# Side-chain replacements in a minibinder against replication factor A protein 3

The target is replication factor A protein 3 from Mucoromycotina, possibly a single domain of it: MEKPTARINSALREKFVGQTVRVSGKMISLSGNTAVVESTDNGQILVHLNGESQWGTDYIEVIGQVEPDFTLKEFKTTNLGNDFNLELANKVVEYSQKCPDMFF

The starting design is a 90-residue minibinder: QELSDEELERLRERIKRALERLGGEYEPDSEFLAAIANNEAQRRQLRDVVREFDERGPFGSSSVSREDREELLNFLLIILEAEREYRRRQ

The site combines the target's helical residues Leu88, Lys91, Val92, Tyr95, Lys98, Met102 and Phe103 with loop residues such as Arg7, Phe84 and Asn85, and nearby strands. The binder faces it with helices 2, 3 and 4.

All structures and binding effects described here are computed, and none is measured. Each candidate is compared with the template, the best design so far.

## A35E, L46D, F53D and S61Q

Together, A35E, L46D, F53D and S61Q are predicted to weaken binding greatly. In the template, binder Ala35, Leu46 and Phe53 rest against target Asn85, Leu88 and Met102, respectively. The candidate yields no reliable complex, plausibly because charges replace nonpolar contacts.

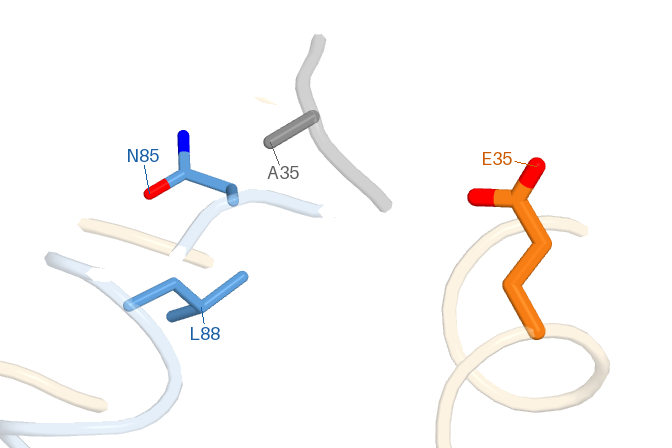
A35E, overlaid on the template's pose, with the old side chain gray, the new one orange and target Asn85 and Leu88 blue. The close-ups each come from a single predicted structure, whose polar contacts are dashed; the discussion ignores those that don't recur across predictions.

## Q42L

The Q42L candidate is predicted to bind worse. Gln42, in binder helix 3, contacts target Phe84, Asn85 and Leu88 and hydrogen-bonds to the Asn85 backbone. Leucine cannot form that bond and keeps only the Phe84 contact, which may explain the decline.

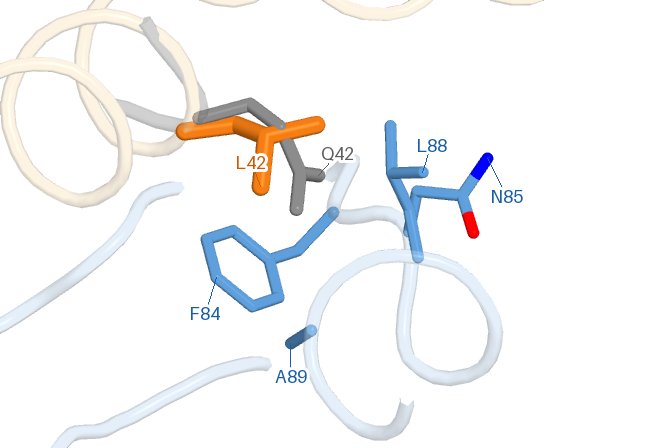
Q42L beside target Phe84, Asn85 and Leu88.

## Q45F

Q45F leaves predicted binding about the same and is not retained. This helix 3 position trades a hydrogen bond to target Ser24 for packing against target Arg7, Phe84 and Ala89. Binder Ala41 and Leu46 lose contacts, so gains and losses may cancel.

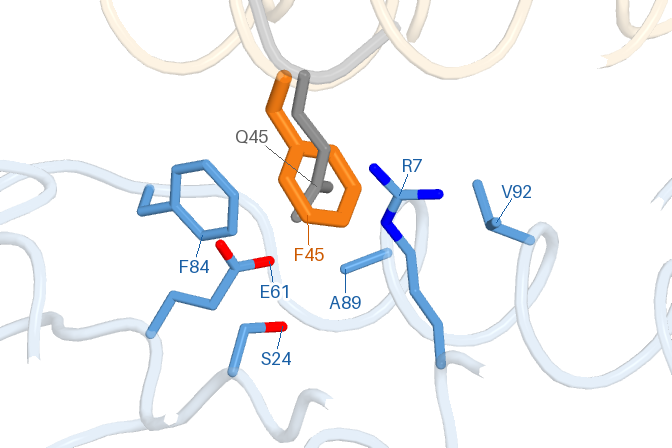
Q45F among target Arg7, Ser24, Phe84 and Ala89.

## F75I

The predicted effect of F75I is strongly negative. Phe75, in binder helix 4, lies against target Leu88, Lys91, Val92 and Tyr95. With isoleucine the binder cannot be placed reliably, suggesting that the smaller, branched side chain cannot span this patch.

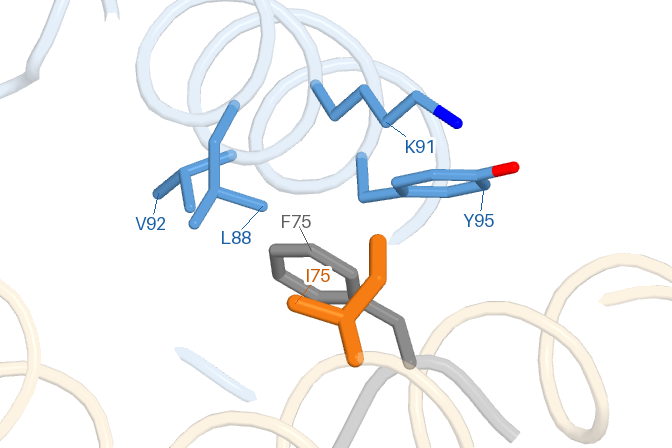
F75I facing target Leu88, Lys91, Val92 and Tyr95.

## F75R

F75R is predicted to weaken binding sharply, and no dependable bound arrangement emerges. Arginine is long, but would probably bring positive charge onto a largely nonpolar surface beside target Lys91.

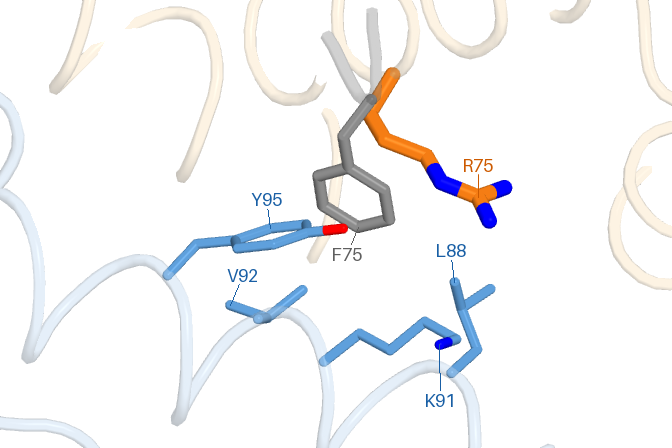
F75R facing target Leu88, Lys91, Val92 and Tyr95.

## F32W, N38Y, N39L and E71H

With F32W, N38Y, N39L and E71H, the candidate is predicted to bind far worse, and its placement is uncertain. In the template, binder Asn39 hydrogen-bonds to the target's Asp83 backbone, and binder Glu71 pairs with target Lys98. Losing these links, or crowding target Leu88 with tryptophan, could contribute.

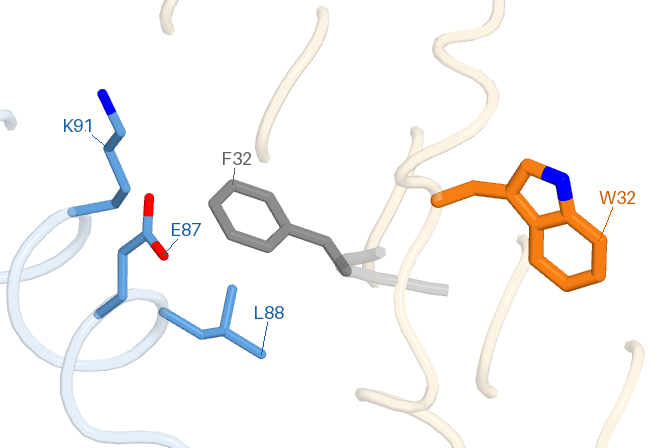
F32W, overlaid on the template's pose, near target Glu87, Leu88 and Lys91.

## I36S, E52L, R56M and S62K

Combining I36S, E52L, R56M and S62K has a large negative predicted effect, leaving no trustworthy complex. The replacements put at risk binder Ile36's packing against target Leu88, binder Glu52's salt bridge to target Arg7, and binder Arg56's hydrogen bond to the target's Phe104 backbone. Their separate costs are unknown.

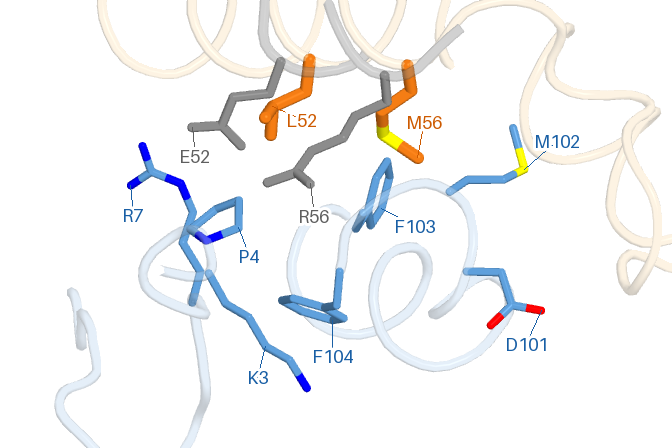
R56M and E52L near target Pro4, Arg7, Met102 and Phe104.

## A82G

A82G is predicted to strengthen binding and enters the template. Neither alanine nor glycine at this helix 4 position touches the target consistently, so the contacts do not explain the gain.

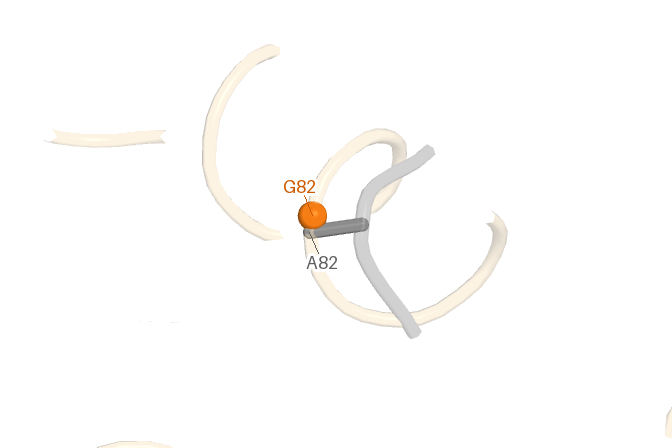
A82G, with no target residue close enough to draw.

## Q42N

The Q42N candidate is predicted to bind much worse. The shorter asparagine keeps glutamine's contacts, including the bond to the target's Asn85 backbone. Binder Gln45 loses its hydrogen bond to target Ser24, but Q45F gives that up harmlessly, so the size of the drop remains unexplained.

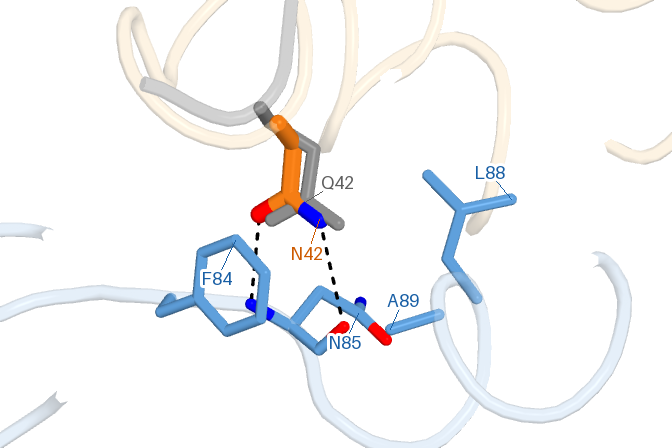
Q42N beside target Phe84, Asn85 and Leu88.

## Q45F, R51L, P58G and D68I

The predicted effect of Q45F, R51L, P58G and D68I is positive, and all four join A82G in the template. Binder Phe45 exchanges hydrogen bonds to target Ser24 and Glu61 for packing against target Arg7, Phe84 and Ala89. Binder Ile68 rests against target Lys98, which loses its salt bridges to binder positions 68 and 71.

Binder Leu51 and Gly58 make little or no contact, while binder Glu52 gains a salt bridge to target Arg22. Added nonpolar packing may help, but Q45F alone is neutral on the earlier template, and no single replacement can be credited.

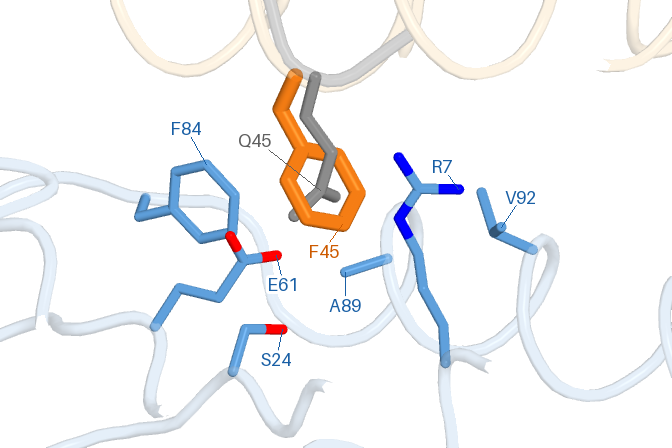
Q45F among target Arg7, Ser24, Glu61, Phe84 and Ala89.

## R69Q

Predicted binding is essentially unchanged by R69Q, and the template stands. Arg69, in binder helix 4, only grazes target Met102, so glutamine's lack of contact probably costs little.

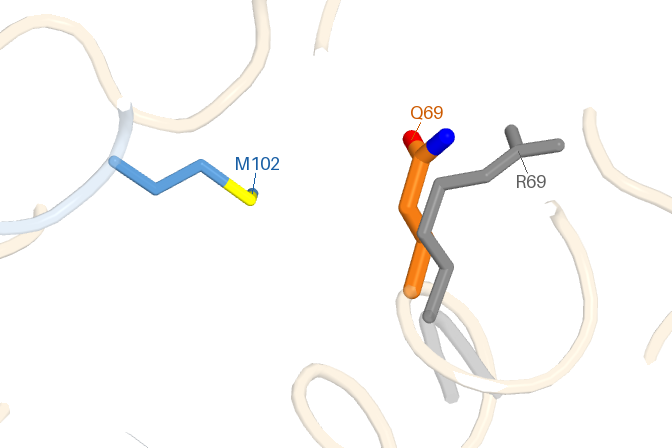
R69Q near target Met102.

## F32V

F32V has a neutral predicted effect and is not adopted. In binder helix 2, valine keeps the contact with target Leu88 but gives up target Glu87 and Lys91, suggesting that the ring's extra reach is dispensable.

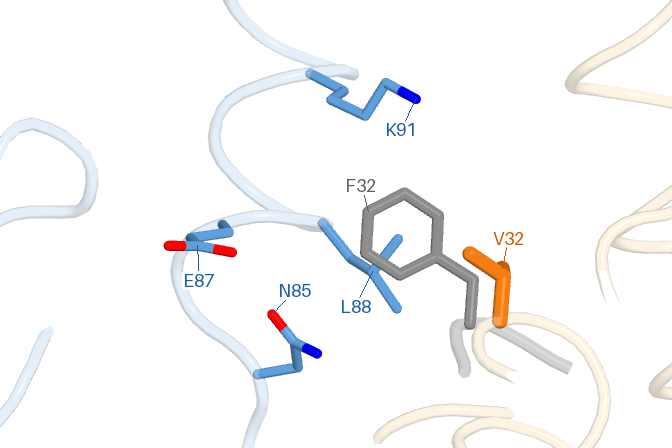
F32V beside target Glu87, Leu88 and Lys91.

## E55A

The E55A candidate is predicted to bind about as well as the template, which stays. Shortening this helix 3 side chain removes its contact with target Met1, apparently a minor one.

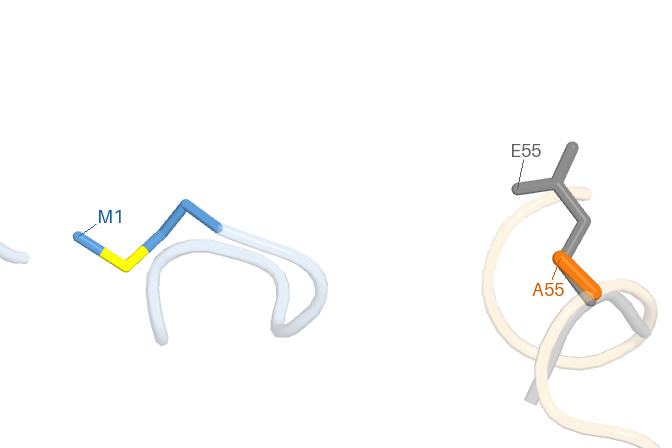
E55A near target Met1.

## Q42K, F45A, V49S and E52R

Q42K, F45A, V49S and E52R, all in helix 3, are together predicted to weaken binding severely. The complex is poorly defined. Alanine and serine offer less nonpolar surface to target Phe84 and Val92, and lysine removes the binder's Gln42 amide. Binder Arg52 may also repel target Arg7 and Arg22, which glutamate attracts.

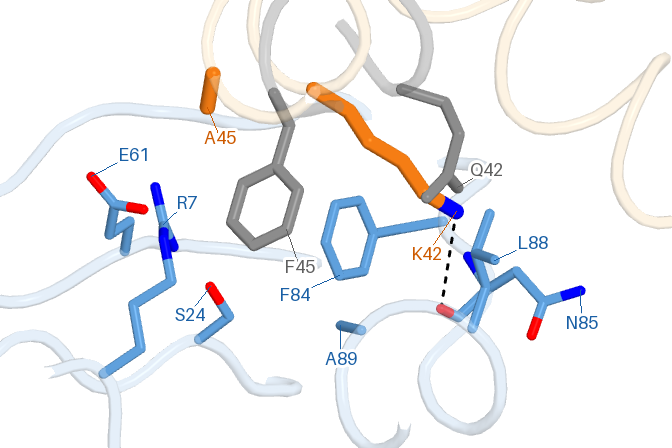
Q42K and F45A near target Arg7, Phe84, Asn85 and Leu88.

## R56S

R56S makes little difference to predicted binding and is not kept. Binder Arg56 lies against target Pro4, Met102 and Phe104, whereas serine meets target Phe103. A long, charged side chain seems unnecessary here.

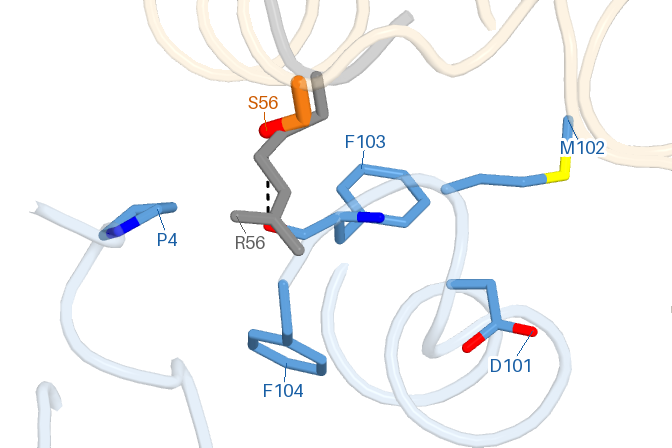
R56S among target Pro4, Met102, Phe103 and Phe104.

## V49F

The predicted effect of V49F is neutral, so the template keeps valine. Phenylalanine preserves the contact with target Val92 and also reaches target Phe103. There appears to be room for a ring, but no clear reward for it.

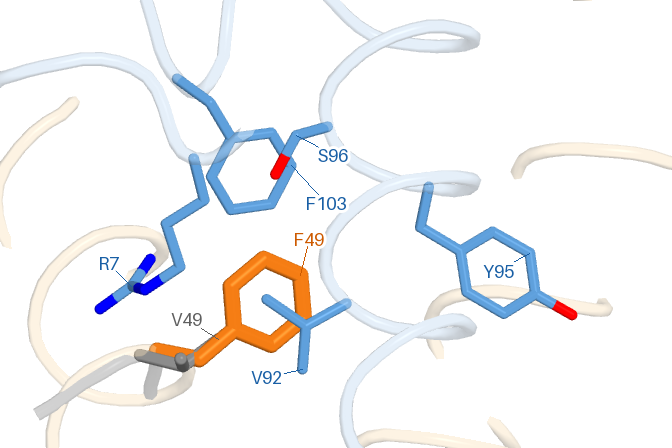
V49F facing target Val92 and Phe103.

## V49I, I68S, L72E and F75I

The candidate carrying V49I, I68S, L72E and F75I is predicted to bind far worse. Binder Ile49 still meets target Val92, but binder Ser68 loses target Lys98, and binder Glu72 brings charge against target Tyr95, Cys99 and Met102. Binder Ile75 retains only target Tyr95. Given its effect alone, F75I may be enough to explain the loss.

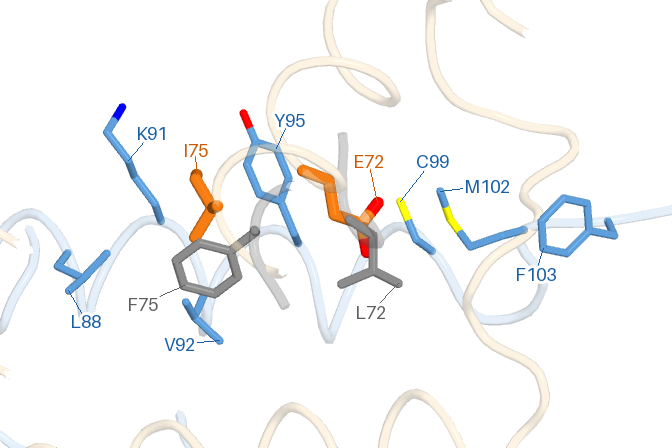
F75I and L72E near target Leu88, Val92, Tyr95, Cys99 and Met102.

## F32L, L46N, E52K and F75N

F32L, L46N, E52K and F75N jointly have a strongly negative predicted effect. Binder positions 32, 46 and 75 all lose close packing with target Leu88, and binder Lys52 forfeits the salt bridges to target Arg7 and Arg22. New polar links, including a hydrogen bond from binder Asn75 to target Tyr95, apparently fail to compensate.

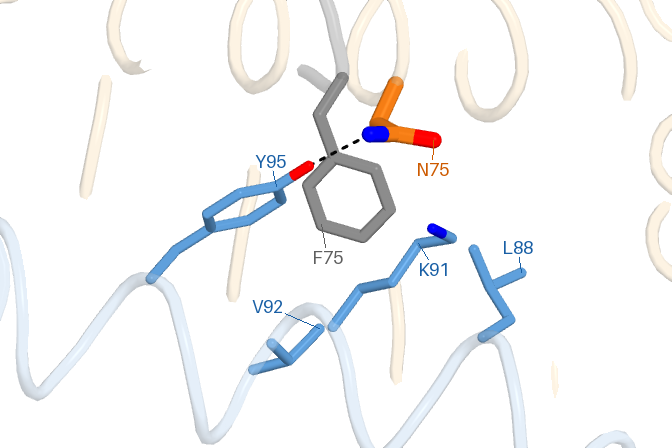
F75N facing target Leu88, Lys91, Val92 and Tyr95.

## L46R, E52D, F53L and E71L

The set L46R, E52D, F53L and E71L is predicted to weaken binding greatly. Both new leucines keep their predecessors' partners. However, binder Arg46 places a charged side chain against target Leu88, and the shorter binder Asp52 reaches target Arg7 but not Arg22. Either change could contribute, though neither is tested alone.

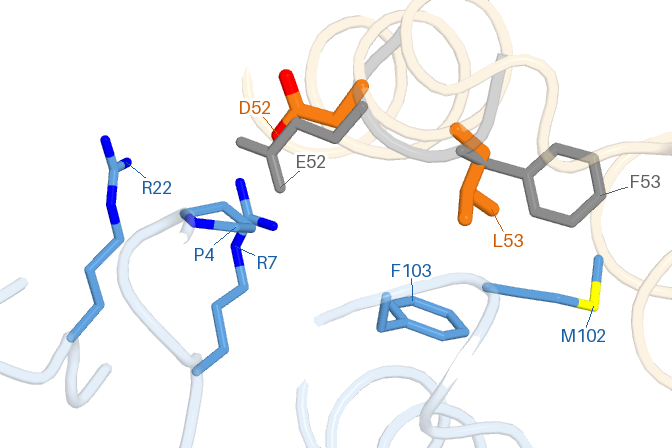
E52D and F53L near target Arg7, Arg22, Met102 and Phe103.

## The final design: Q45F, R51L, P58G, D68I and A82G

The best design carries these five replacements and is predicted to bind far better than the starting design, with a confidently modelled interface.

Its sequence is: QELSDEELERLRERIKRALERLGGEYEPDSEFLAAIANNEAQRRFLRDVVLEFDERGGFGSSSVSREIREELLNFLLIILEGEREYRRRQ

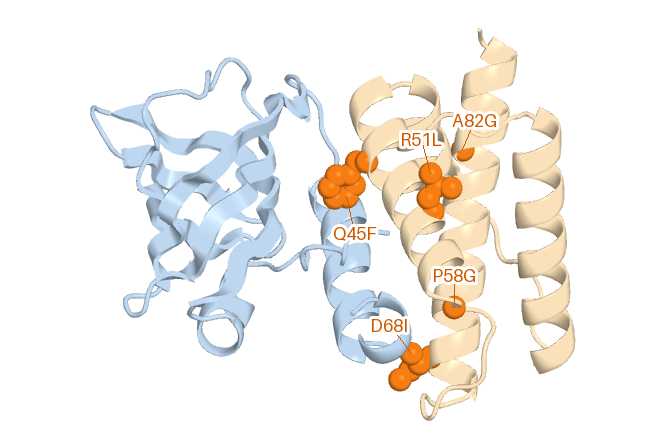
The final complex, with the target pale blue, the binder pale orange and side chains that differ from the start as orange spheres.

## What the predictions favor

The clearest preferences are for phenylalanine at binder position 75, spanning target Leu88, Lys91, Val92 and Tyr95, and glutamine at binder position 42, bonded to the target's Asn85 backbone. Evidence from combined replacements, which is less direct, favors nonpolar side chains at binder positions 36, 46, 49, 53 and 72, and glutamate at 52, facing target Arg7 and Arg22.

Binder Phe45 and Ile68 are favored as part of a group with Leu51 and Gly58, while Gly82 helps for reasons the contacts do not reveal. Binder positions 32, 55, 56 and 69 each tolerate a smaller side chain.

The predictions argue against replacing binder Phe75 or Gln42, even with chemically related residues. They also disfavor adding charged or polar groups against the target's nonpolar stretch from Leu88 to Phe103, and placing positive charge opposite its Arg7 and Arg22.